# Antibody Fv design against a HypC-family chaperone

The target was the HypC/HybG/HupF family hydrogenase formation chaperone from Candidatus Woesearchaeota.

Target sequence: MCLAIPGRIISISNKEAKADFGGVLRSVRLDFIDAKQGDFVLVHAGFAIAKLEEEEALSSLKTVKEAEERGQR

Starting Fv, numbered sequentially along each chain: VH: QVQLVQSGPEVKKPGASVKVSCKASGYTFTRHFISWVRQAPGQGLEWLGWILPSKGFTNYAQKFQGRVTMTTDTSTSTASMELRSLRSDDTAVYYCARGYDIEEARYGGEPGNTMDPWGQGTLVTVSS VL: DIQMTQSPVSLSASVGDRVTITCRASQSVGSELNWYQQKPGRAPKLLIYYASRLRTGGPSRFSGRGSETEFSLTISSLQPEDFATYYCQQEYDSPLTFGQGTKLEIK

Predicted structure:
């Protein structure tokens, strides 16, 4: 099962970032929002579209983890 | 009963512009992307771009960059797509489609469906 | 751009048959792959999202499989109303792209 996972910005170069999505690194475009290393973002079609506060992001990750445990392992 | 209702068919000459509108109802307009997709007669589907009404963020396929503008009016829950410098190969049915719910994704829920539902389509014919 | 290639381009089958349509991506799209059904003269309809999830209210005879670059749509027992063209579409990266379509004809 796949739920939306917020990505944590690891590094930034120009308008692109590497972000960590639960252990999977992915390139993310920063055309729309100002993001810094360590920020959590929601991504759509390769673009960061919103920043999440840390509490919000951790809550979202908990929801994803609980769903995975229910449906797997 | 989510609905997307599009403006009526258009006939244009090469070089003109066309604006297709898409009125949404039955859901929170600002929470969902709107994509625009076209289909030339007898052909497949081609994505033109999307807009996020709450932010005004737009992303256009490179093929249409410079010729297309997508806008929204949140007071009327209406998305519009304007295509300029029309050519005969722009003849197609143009669709708007609702993307997934950005606020549901923020909470870690189901990331949702993309492009559900679609509008009924708007035939744009470009001929001399 | 990520190119999506469907096969076959068209096929004919009988009511009750099991039918499988494939879709290949030119690079990994993870599981961000959708399937649409389009009947003649109608707008496309979402059928499968995230590679394998049936749209709520969709017919259970449809299933999706695959990840990364190779995906398939299966109809377990073909019905007369399944005459349509089917499109895959990736949502991994912009521009969003569709396969060329597979036209399914019922004998």
């Amino acid at each position: 099962m796949c739920l939306a996972i917020p990505g944590r910005i690891i590094s930034i170069s120009n308008k692109e970032a590497k972000a960590d999505f639960g252990g999977v690194l992915r390139s993310v475009r920063l055309d729309f929002i100002d993001a810094k290393q360590g920020d959590f973002v929601l991504v759509h079609a390769g673009f960061a579209i919103a920043k999440l506060e840390e509490e919000e992001a951790l809550s979202s990750l908990k929801t994803v983890k609980e769903a995975e445990e229910r449906g797997q392992r | 009963q989510v609905q997307l209702v599009q403006s009526g068919p258009e006939v244009k000459k090469p070089g003109a512009s066309v604006k297709v509108s898409c009125k949404a109802s039955g859901y929170t307009f600002t929470r969902h992307f709107i994509s625009w997709v076209r289909q030339a007669p007898g052909q497949g589907l081609e994505w033109l771009g999307w807009i996020l009404p709450s932010k005004g963020f737009t992303n256009y396929a490179q093929k249409f960059q410079g010729r297309v503008t997508m806008t929204t009016d949140t007071s009327t829950s209406t998305a519009s797509m304007e295509l300029r410098s029309l050519r005969s190969d722009d003849t197609a049915v143009y669709y708007c489609a609702r993307g997934y719910d950005i606020e549901e994704a923020r909470y870690g829920g189901e990331p949702g469906n993309t492009m559900d539902p679609w509008g009924q389509g708007t035939l744009v014919t470009v001929s001399s | 751009d990520i190119q999506m290639t469907q096969s076959p381009v068209s096929l004919s089958a009988s009511v009750g048959d099991r039918v499988t349509i494939t879709c290949r991506a030119s690079q990994s799209v993870g599981s961000e792959l959708n399937w649409y059904q389009q009947k003649p003269g109608r707008a496309p309809k979402l059928l499968i999202y995230y590679a394998s999830r049936l749209r709520t209210g969709g017919p259970s005879r449809f299933s999706g499989r695959g990840s990364e670059t190779e995906f398939s749509l299966t109809i377990s027992s073909l019905q007369p109303e399944d005459f349509a063209t089917y499109y895959c579409q990736q949502e991994y990266d912009s521009p969003l792209t569709f396969g060329q379509g597979t036209k399914l004809e019922i004998k």

All structures and changes in binding were predicted, and none was measured.

## Heavy CDR3 and the light-chain loops

Step 1 made the CDR3 replacement heavy Y100H, and predicted affinity rose above that of the starting design. Tyr100 had rested against target His44. The smaller histidine met target Leu3 instead, while light Glu91 eased away from His44. The shorter ring may have fitted better beside Leu3, and this variant became the current lead.

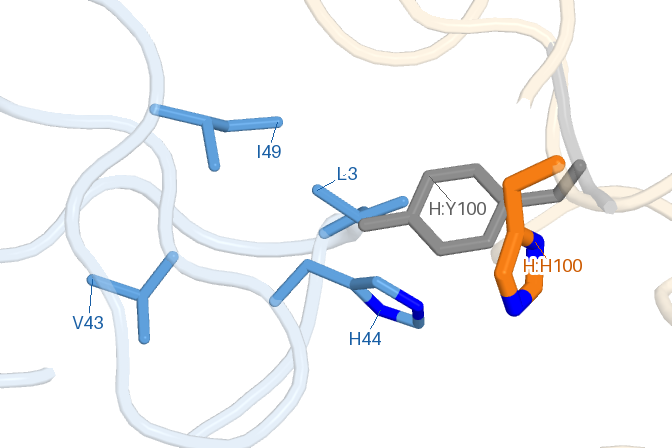
Heavy Y100H, with the old side chain gray, the new one orange, and target Leu3, Val43, His44 and Ile49 blue. Throughout, dashed lines are the polar contacts of just the one model drawn; the discussion ignores those that don't recur across predictions.

With light E32Q + R53G + Y92S in step 2, the modelled complex was far looser than with the current lead. Gln32 kept neither Glu32's salt bridge to target Arg26 nor its hold on target Met1 and Cys2. Ser92 gave up Tyr92's packing and backbone hydrogen bond to Arg26, and position 53 had no lasting contact either way. Releasing Arg26 was a plausible cause, though no replacement was tested alone.

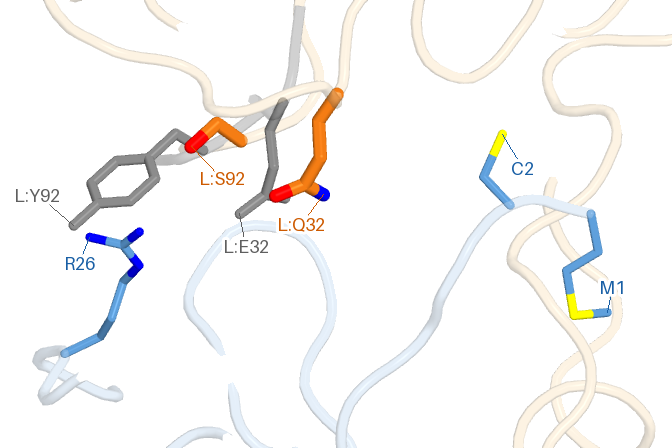
Light Y92S and E32Q near target Met1, Cys2 and Arg26.

Light S94D, step 3, looked like a setback in the prediction. Asp94 preserved the backbone hydrogen bond to target Ala45, and added a salt bridge to target Arg29 and contact with Phe47. These gains did not explain the result, although partly burying a carboxylate can cost more than a salt bridge repays.

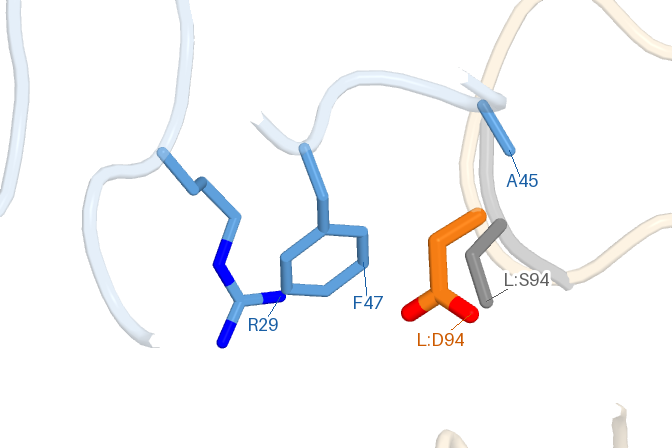
Light S94D near target Arg29, Ala45 and Phe47.

## Heavy Phe33 and the CDR3 loop

In step 4, heavy F33Y + I102P with light Y50G was estimated to diminish binding sharply. Heavy Phe33 had lain against target His44 and Ile49, heavy Ile102 against Ile49, and light Tyr50 against target Cys2. The variant could not be placed reliably, so its contacts were unknown. An added hydroxyl, a loop constrained by proline or a deleted ring could each have contributed.

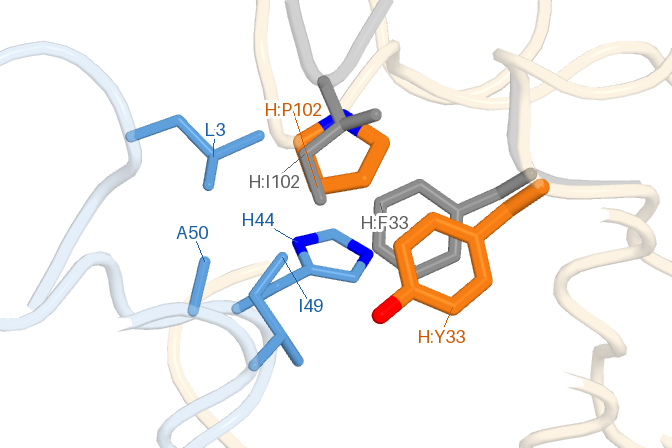
Heavy F33Y and I102P laid onto the earlier pose, near target Leu3, His44, Ile49 and Ala50.

Step 5, heavy A105F + R106D with light E91D, greatly weakened predicted binding and left the binding geometry uncertain. Ala105 had contacted target Leu3, Arg106 had leaned on target Leu52 and paired with Glu56, and light Glu91 had grazed target His44 and Ala45. Putting a negative charge opposite Glu56 was an obvious suspect, but crowding by Phe105 or the shorter Asp91 could also have mattered.

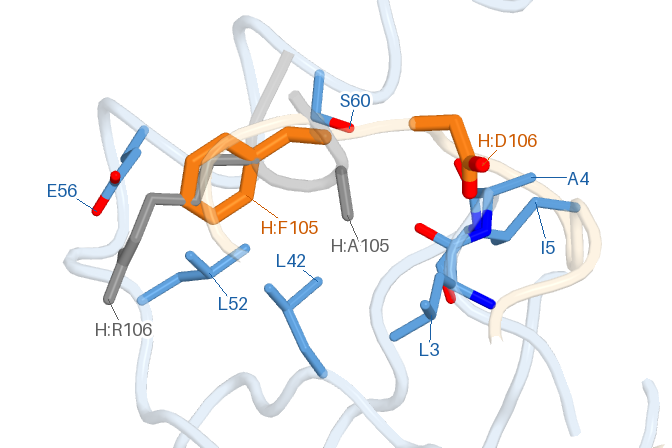
Heavy A105F and R106D laid onto the earlier pose, near target Leu3, Leu42, Leu52 and Glu56.

For heavy F33L + A105V + P111L in step 6, computed affinity sank far below the current lead's. The original residues had covered target His44 and Ile49 (Phe33), Leu3 (Ala105) and Ala4 (Pro111). No dependable pose emerged, although all the new side chains were nonpolar, which suggested that this surface needed particular shapes as well as hydrophobicity.

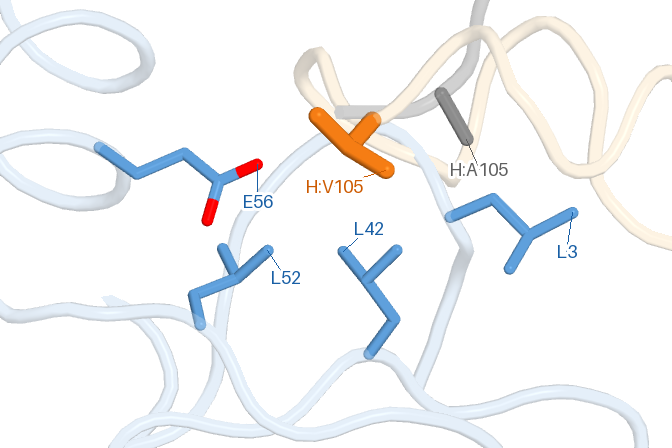
Heavy A105V laid onto the earlier pose, near target Leu3, Leu42, Leu52 and Glu56.

The complex bearing heavy N113G, step 7, was predicted to be about as tight as before. Neither asparagine nor glycine engaged the target steadily from this CDR3 position, so there was probably little to gain or lose. The current lead still carried only heavy Y100H.

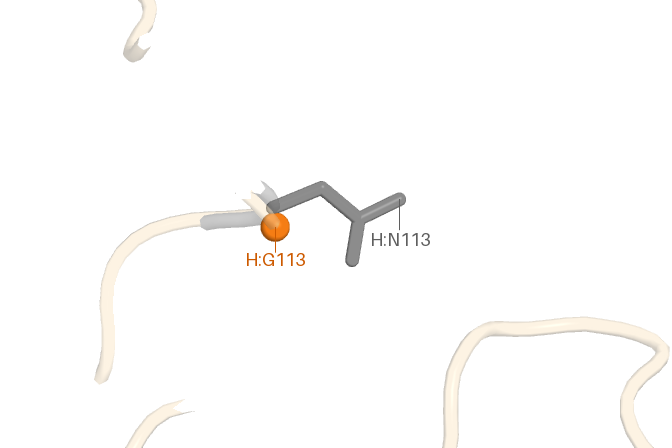
Heavy N113G, with no target residue close enough to draw.

## Heavy CDR2 and the CDR3 glycines

Step 8 combined heavy F57Y + M115S with light R55Q, which looked like an improvement in the model. Tyr57 kept phenylalanine's packing against target Phe32, Ile33 and Ile49 and added a hydrogen bond to the Phe32 backbone. Heavy 115 and light 55 made no steady target contact before or after.

Elsewhere, light Leu96 settled against target Ala45, and the light Tyr92 backbone switched its hydrogen bond from target Arg26 to Gly46. The new hydroxyl offered the most direct explanation, but indirect help from the other replacements remained possible. All three were carried forward.

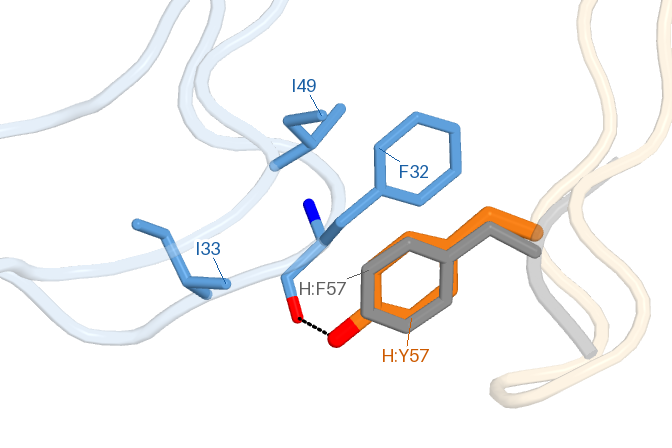
Heavy F57Y near target Phe32, Ile33 and Ile49.

In step 9, heavy G108S was estimated to leave binding essentially unchanged. Gly108 had brushed Ser60 and Thr63 on the target helix, and serine only skimmed Thr63. Some light-chain hydrogen bonds rearranged without evident benefit. A small side chain seemed tolerable here, but the current lead stayed as it was.

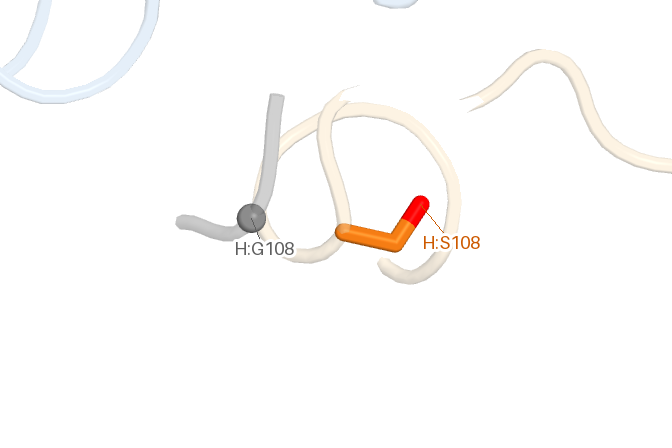
Heavy G108S, with no target residue near enough to be shown.

Heavy W50L + G108S + G109M, step 10, weakened predicted binding severely. Trp50 had spanned target Phe32 and His44, whereas leucine hardly reached His44. Met109 gained packing against target Thr63, but heavy Tyr57 and Pro111 lost theirs against target Ile33 and Ala4, respectively. Since G108S alone had been neutral, the missing indole or the bulk at 109 was the likelier cause.

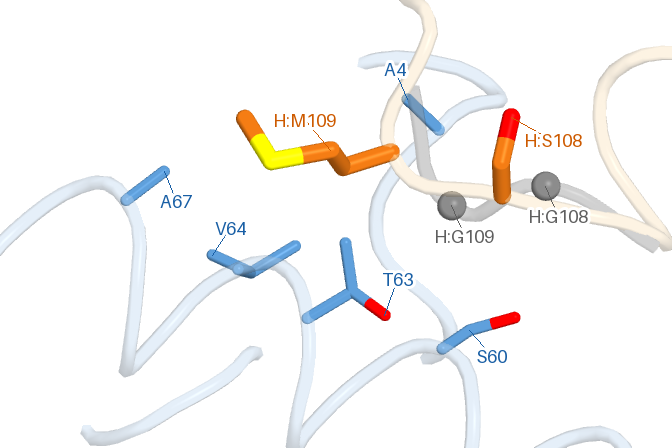
Heavy G109M and G108S near target Ala4, Ser60, Thr63, Val64 and Ala67.

## Light CDR3 and the target's Ala45 turn

In step 11, the light E91F variant's expected affinity fell far below the current lead's. Glu91 had made only glancing contact with target His44 and Ala45, and Phe91 merely grazed Ala45. However, the pose shifted, separating heavy His100 and Ala105 from target Leu3, and heavy Tyr57 from target Ile33. The site apparently could not accept a large nonpolar ring without disturbing the heavy chain's fit.

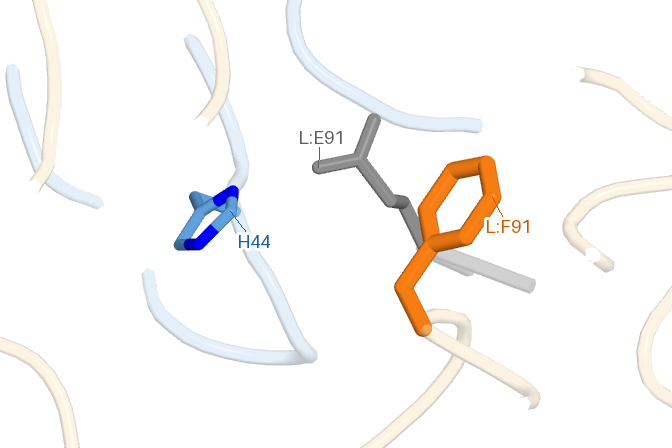
Light E91F near target His44.

With light S94Y in step 12, the complex was predicted to be much looser. Ser94 had bonded to target Ala45, backbone to backbone, and the tyrosine variant gave no trustworthy structure for comparison. Together with S94D, this suggested that such a close approach suited a small, uncharged side chain.

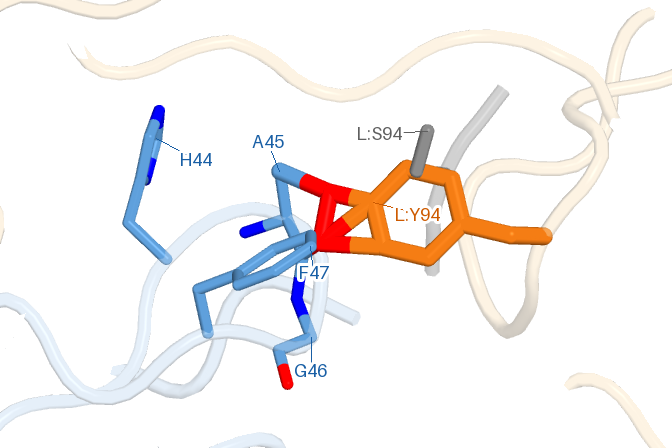
Light S94Y near target His44, Ala45, Gly46 and Phe47.

Step 13, heavy N59S + G108S with light D93N, came out as a predicted improvement. Light Asp93 had only skirted target Ala45 and Gly46, whereas Asn93 hydrogen-bonded to target Arg26, and light Tyr92 regained its backbone bond to that arginine. Heavy Ser59 stayed against target Phe47, now joined by heavy Trp50, perhaps because serine left more room.

Heavy Ala105 took over target Ala4 from heavy Pro111, while light Glu32 and Tyr50 lost interactions with target Cys2. The earlier neutrality of G108S pointed toward N59S, D93N or the combination. All three entered the current lead.

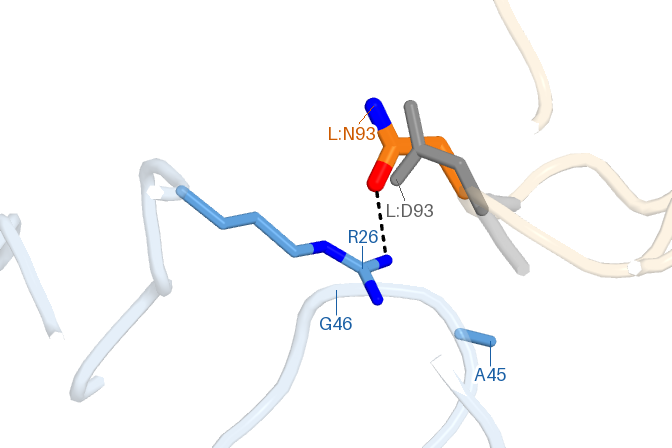
Light D93N near target Arg26, Ala45 and Gly46.

## The target's helix and His44 strand

In step 14, heavy G109T was estimated to reduce binding. Glycine had sat lightly beside target Ala4, Thr63, Val64 and Ala67. Threonine pressed against Thr63 and Val64 and the light chain gained some packing, but heavy Ala105 lost Ala4. The contacts gave no clear explanation. As the Met109 combination had also fared poorly, the loop may have needed glycine's size or flexibility.

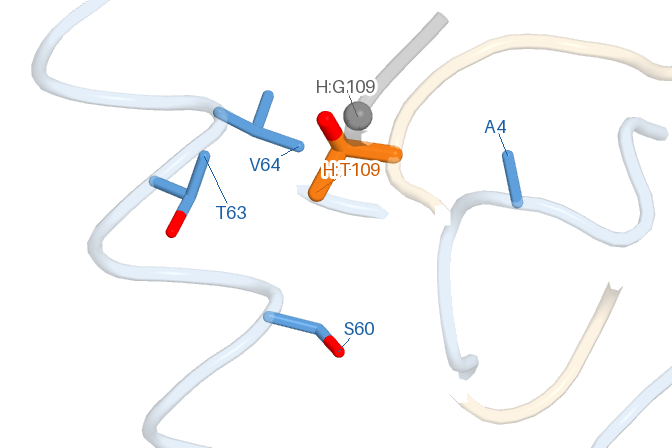
Heavy G109T near target Ala4, Ser60, Thr63 and Val64.

Step 15, heavy F33I + E110L with light L96V, greatly weakened modelled binding. Ile33 retained target His44 but lost Ile49, the pose moved, and heavy His100 left target Leu3. Heavy 110 and light 96 made only marginal contacts before and after. Losing the ring that bridged His44 and Ile49 was a reasonable but unisolated explanation, and the variant was not kept.

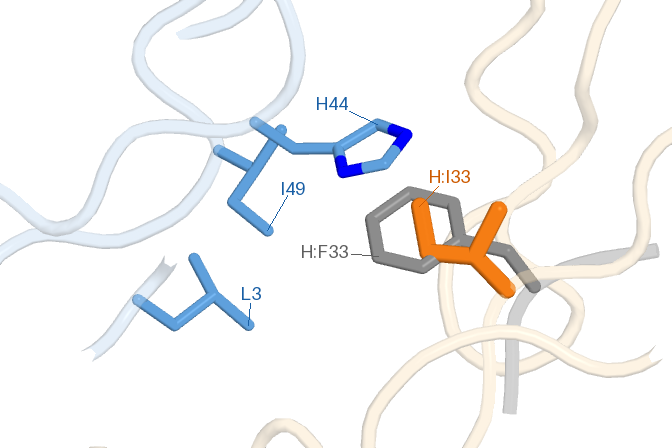
Heavy F33I near target Leu3, His44 and Ile49.

## The whole interface

The best design came from step 13 and was predicted to bind far better than the start. It carried heavy F57Y + N59S + Y100H + G108S + M115S and light R55Q + D93N.

Final Fv: VH: QVQLVQSGPEVKKPGASVKVSCKASGYTFTRHFISWVRQAPGQGLEWLGWILPSKGYTSYAQKFQGRVTMTTDTSTSTASMELRSLRSDDTAVYYCARGHDIEEARYSGEPGNTSDPWGQGTLVTVSS VL: DIQMTQSPVSLSASVGDRVTITCRASQSVGSELNWYQQKPGRAPKLLIYYASRLQTGGPSRFSGRGSETEFSLTISSLQPEDFATYYCQQEYNSPLTFGQGTKLEIK

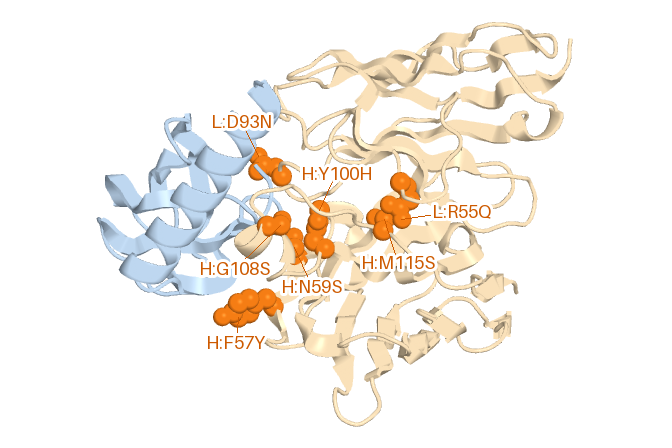
The final complex, with the target pale blue, the binder pale orange and side chains that differ from the start as orange spheres.

The predictions favored aromatic residues at heavy 33, 50 and 57 over target Phe32, His44, Phe47 and Ile49, with a small serine alongside at heavy 59. In heavy CDR3, they favored compact His100, Ala105 and Pro111 against the target's N-terminus, and positively charged Arg106 opposite target Glu56. Only His100 was shown to help as a single replacement.

On the light chain, the favored arrangement surrounded target Arg26 with acidic Glu32, aromatic Tyr92 and polar Asn93, while the backbones of Tyr92 and Ser94 bonded to target Gly46 and Ala45.

The predictions disfavored phenylalanine at light 91, aspartate or tyrosine at light 94, and larger residues in place of heavy Gly109. They also went against combinations that replaced heavy Phe33 or Trp50 or removed either salt bridge. Added contacts alone were a poor guide, since light Asp94 and heavy Thr109 both made them and still lowered predicted affinity.